Target, a KTSC domain-containing protein from Paenibacillus: MLVPVESKQIAFCSYNEDEASLYLYYHTGDVAIFSSIGKTDYQTVIDSPNRYDTLMSLMKKCQSEEQLHSMFPGYEQK

Starting binder, a nanobody numbered sequentially along its chain: QVQLQESGGGLVQAGGSLRLSCAASGSSLIEYNMGWYRQAPGKEREQVAGIIIGGSTLYADSVKGRFTISRDNDTVYLQMNSLKPEDTAVYYCAAALASLRSPPPGSEYWGQGTQVTVSS

The site combines strands, helices and loops. The nanobody's CDR1 reaches target Q9, Y26, Y52 and M56, while CDR2 lies against helical M59, K60 and L68. CDR3 follows the strand carrying target A32 and I33, and the framework meets target F72. All structures and binding outcomes here are computed, and none has been measured.

Each step alters the working design, the best so far. Substitutions are always in the binder.

## Step 1

Binder I30 grazes target Y52, I52 packs against target Q63, Q67 and L68, and L100 pairs its backbone with target I33. What does I30D+I52T+L100K do?

Prediction: Binding strengthens, and all three substitutions are kept. T52 trades target Q67 for S64, while K100 retains the backbone pairing and meets target F34. Neighbouring CDR2 residues gain contacts too, so the benefit may be shared.

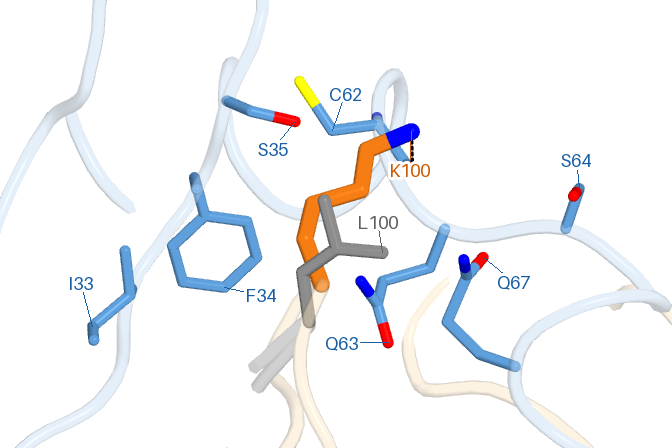
L100K near target I33, F34 and S35, with the old side chain gray, the new one orange and target residues blue. The close-ups each come from a single predicted structure, whose polar contacts are dashed; the description keeps to bonds found in a majority of the models.

## Step 2

Binder S56 touches target S64, and S99 hydrogen-bonds to the target's I33 backbone. How does S56E+S99M fare?

Prediction: The modelled interaction gets weaker. E56 still touches target S64. M99 packs against target A32 and F34 but lacks serine's hydroxyl, and the lost hydrogen bond may contribute.

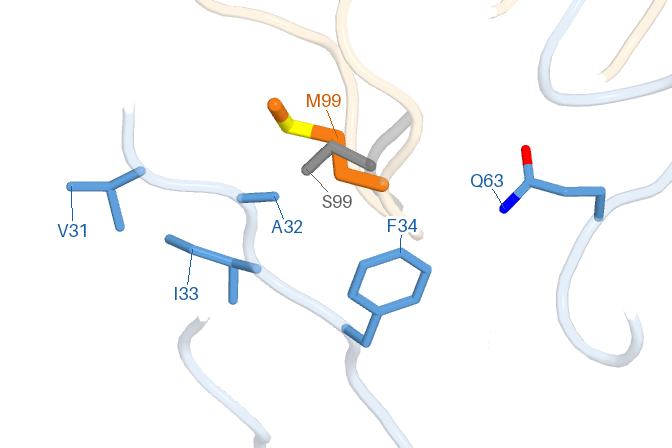
S99M beside target A32, I33 and F34.

## Step 3

Binder G54 skims target K60, while P104 and Y109 in CDR3 have no steady contacts. What follows from G54R+P104I+Y109V?

Prediction: Affinity falls sharply, and no reliable bound arrangement emerges. Arginine near a target lysine could bring crowding and repulsion, but the cause is unresolved.

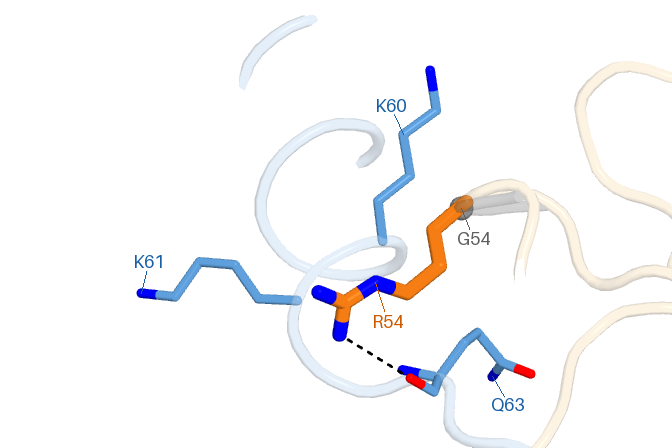
G54R near target K60, K61 and Q63.

## Step 4

Binder E31 touches target Q9, Y26 and M56 and hydrogen-bonds to Y52. T57 brushes target E65 and L68, and R101 rests on target I33. What about E31V+T57Y+R101G?

Prediction: Affinity increases, and the trio joins the working design. V31 packs against target Y26, Y52 and M59, while Y57 and G101 make only faint contact. Binder D30 now hydrogen-bonds to target Q9 and Y52, and K100 adds backbone pairing with target S35. The smaller residues may let their neighbours settle.

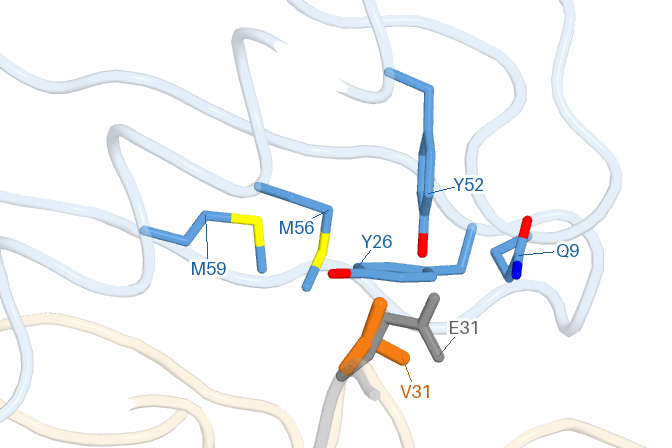
E31V among target Q9, Y26, Y52, M56 and M59.

## Step 5

Binder V31 sits against target Y26, Y52 and M59, and K100 runs along target I33 to S36. What happens when V31E+K100L restores two starting residues?

Prediction: Binding weakens. E31 bonds to target Y52, while binder D30 loses both its hydrogen bonds, suggesting that the two acids compete. L100 also gives up the pairing with target S35.

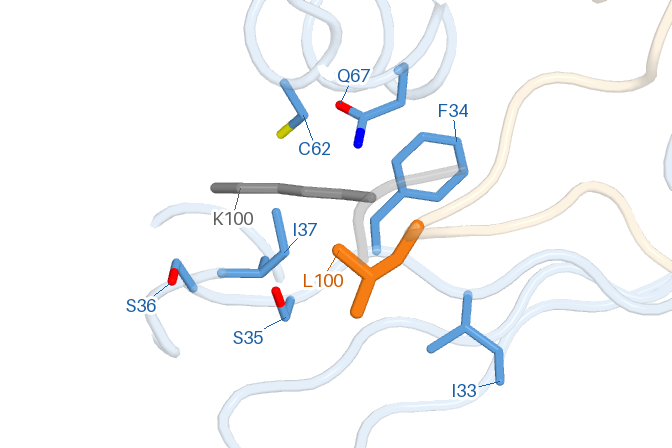
K100L beside target I33, F34, S35 and C62.

## Step 6

In CDR3, L97 packs against target Y26 and A32, P103 grazes target S70, and Y109 hydrogen-bonds to target D30. Where does L97V+P103L+Y109H lead?

Prediction: Affinity is about unchanged, so the working design stands. V97 keeps the packing, H109 keeps the bond, and L103 only brushes the target strand. Similar chemistry seems to do similar work.

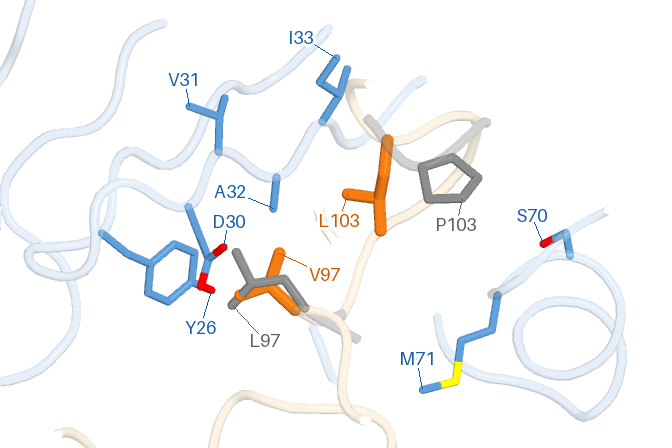
L97V and P103L with target Y26, D30, A32, I33 and S70.

## Step 7

Binder G35 lies just within reach of target M71, and Y109 bonds to target D30. What is the effect of G35A+Y109N?

Prediction: Binding stays roughly level, and neither substitution is adopted. A35's methyl group meets target M71, while N109 loses steady contact. These effects may be minor or may cancel.

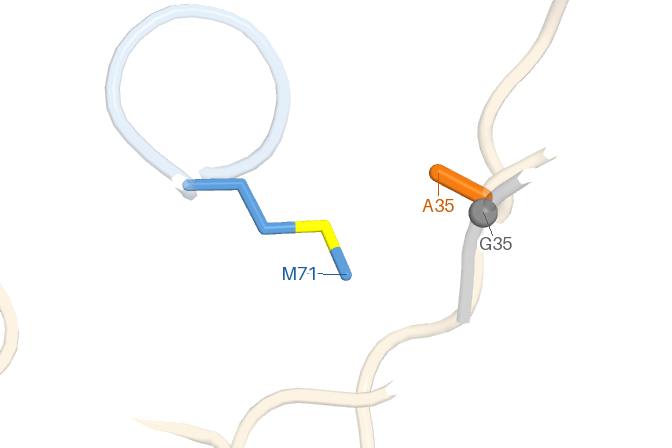
G35A next to target M71.

## Step 8

Binder D30 hydrogen-bonds to target Q9 and Y52, and I53 lies against target M59, K60 and Q63. How does D30H+I53T compare?

Prediction: A large loss. H30 makes neither bond, and the smaller, more polar T53 retains only target M59. Losing either the acid or the hydrophobic coverage could be responsible.

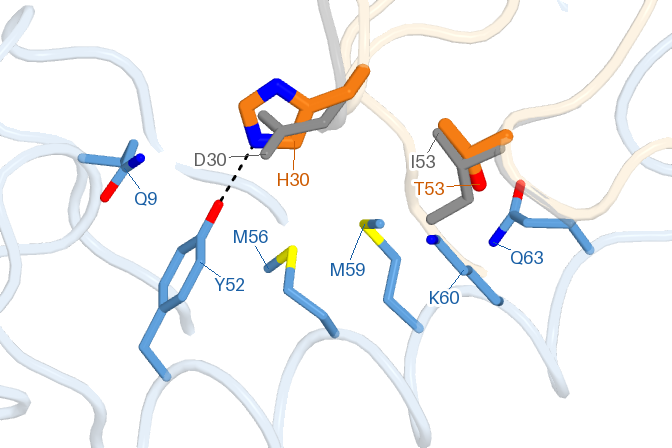
I53T and D30H with target Q9, Y52, M59, K60 and Q63.

## Step 9

Binder V31 and K100 hold the target's aromatic patch and strand respectively, while G101 hardly touches target S35. What comes of V31E+K100L+G101R?

Prediction: The modelled interaction gets much weaker. R101 regains target I33, but binder D30's bonds and the pairing with target S35 disappear again. Only G101R distinguishes this from step 5, so arginine appears to deepen the loss in this setting.

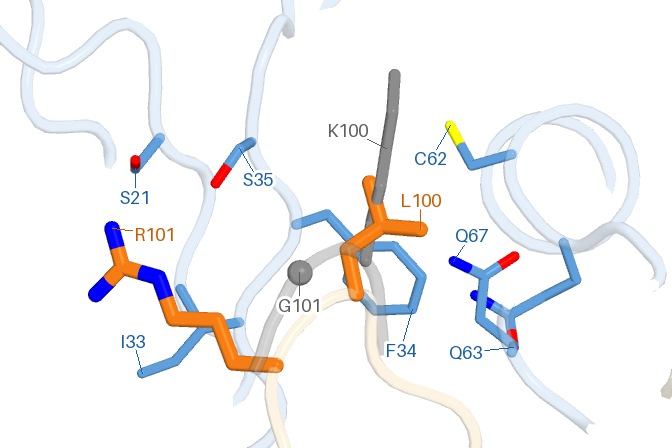
K100L and G101R near target I33, F34, S35 and Q67.

## Step 10

Binder I53 covers target M59, K60 and Q63, L97 meets target Y26 and A32, and Y109 bonds to target D30. What does I53R+L97Y+Y109H bring?

Prediction: Binding is greatly diminished, with no dependable model of the complex. H109 was tolerated in step 6, so suspicion falls on arginine beside target K60 or the bulkier ring at 97.

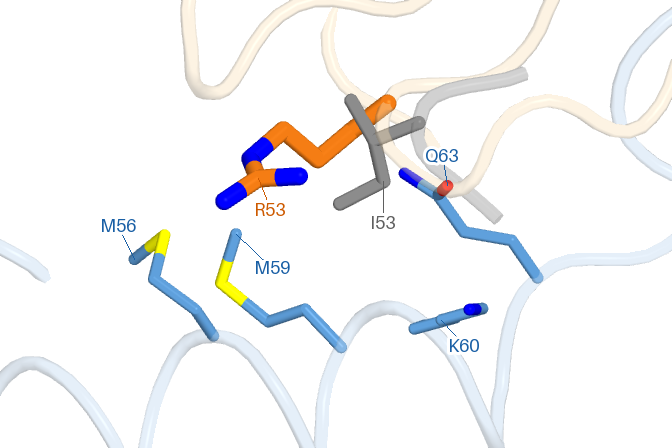
I53R near target M56, M59, K60 and Q63.

## Step 11

Binder D30 bonds to target Q9 and Y52, and P104 just reaches target V31. How does D30E+P104L turn out?

Prediction: A gain, and both substitutions carry forward. E30 preserves the two bonds and also packs against target Y52, while L104 covers target V31 and I33. Both the longer acid and the added hydrophobic surface plausibly help.

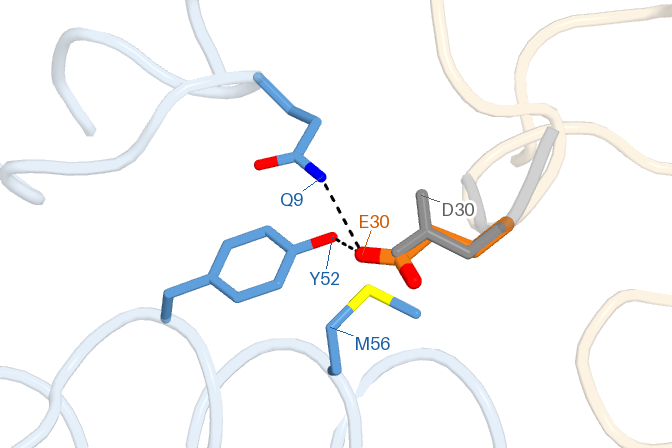
D30E beside target Q9, Y52 and M56.

## Step 12

Binder N33 hydrogen-bonds to target Q63, T52 touches target Q63 and L68, and L97 meets target Y26, D30 and A32. What does N33Q+T52F+L97I change?

Prediction: Affinity decreases steeply. Q33 adds a bond to the target's M71 backbone, F52 spreads across more of the target, and I97 keeps the same partners. Binder S56, L58 and E108 lose contacts, so the added bulk may displace them, though the contacts do not clearly explain so large a drop.

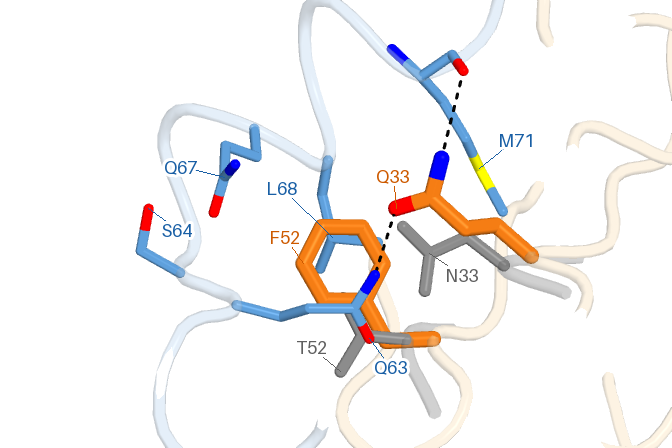
T52F and N33Q with target Q63, S64, Q67, L68 and M71.

## Step 13

Binder Y32 and I51 graze target D30 and L68 respectively, and L104 packs against target V31 and I33. What results from Y32I+I51L+L104K?

Prediction: Binding weakens markedly. None of the new residues holds a steady contact. Charged lysine probably suits the hydrophobic strand surface poorly, and the other two substitutions may disturb their loops.

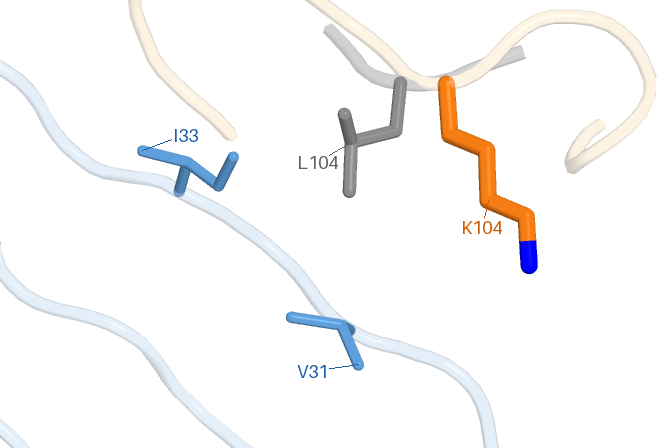
L104K near target V31 and I33.

## Step 14

Binder V31 touches target Y26, L58 lies against target E65, L68 and H69, and K100 pairs with the target strand. How does V31E+L58G+K100L do?

Prediction: A large loss. G58 gives up the helix packing, and with E31 present, binder E30 loses its bond to target Q9. L100 keeps the backbone pairing this time, so that pairing does not strictly need lysine.

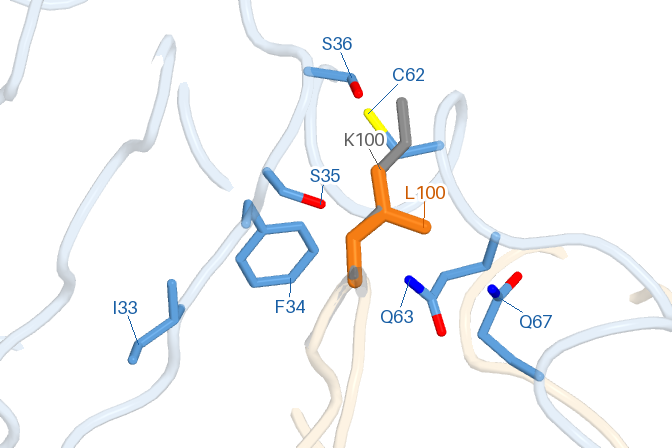
K100L beside target I33, F34, S35 and C62.

## Step 15

Binder G50 skims target L68, L97 meets target Y26, D30 and A32, and E108 touches target F72. What follows G50M+L97F+E108L?

Prediction: The modelled interaction weakens greatly. M50 and L108 both touch target F72, but F97 loses target A32, binder A96 loses target M71, and W110 loses target F72. The new side chains may crowd out existing packing.

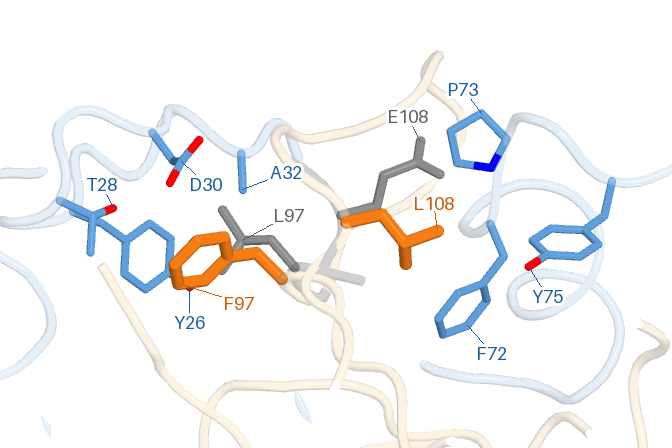
L97F and E108L with target Y26, D30, A32 and F72.

## Step 16

Binder E30 bonds to target Q9 and Y52, and G101 lightly touches target S35. What is the effect of E30F+G101R?

Prediction: Binding is strongly diminished. F30 meets target M56 but cannot make the acid's hydrogen bonds. R101 pairs with target I33, while binder K100 loses its bonds to target S35 and L104 loses target I33. Either disruption could matter.

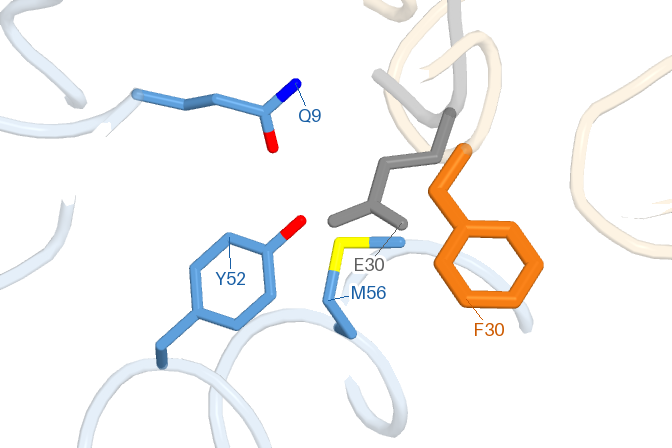
E30F near target Q9, Y52 and M56.

## The resulting design

The best design is the one from step 11: QVQLQESGGGLVQAGGSLRLSCAASGSSLEVYNMGWYRQAPGKEREQVAGITIGGSYLYADSVKGRFTISRDNDTVYLQMNSLKPEDTAVYYCAAALASKGSPLPGSEYWGQGTQVTVSS

It differs from the start by I30E+E31V+I52T+T57Y+L100K+R101G+P104L and is predicted to bind far more strongly, with a confidently modelled interface.

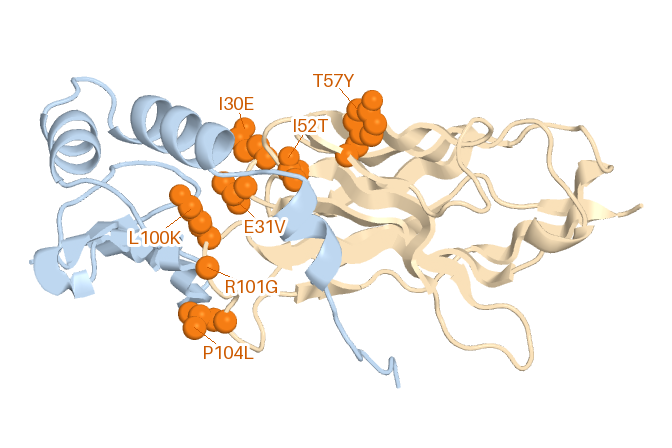
The final complex, with the target pale blue, the binder pale orange and side chains that differ from the start as orange spheres.

## What this target wants

Because substitutions came in groups, individual preferences are inferences. In CDR1, the predictions favor an acid at binder 30, bonding to target Q9 and Y52, beside a small hydrophobe at 31 against target Y26. In CDR2, they favor compact T52, with aliphatic I53 and L58 covering the helices.

In CDR3, they favor a modest aliphatic residue at 97, serine at 99, and lysine at 100 with its backbone paired to target I33 and S35. Glycine suits 101, and leucine at 104 covers target V31 and I33. Position 109 appears more forgiving. Binder Y37, A94, A96, E108 and W110 enclose target F72, and that packing seems worth preserving.

The predictions disfavor combinations that put a second acid at 31, rings at 30, 52 or 97, arginine at 53, 54 or 101, methionine at 50, glycine at 58 or lysine at 104.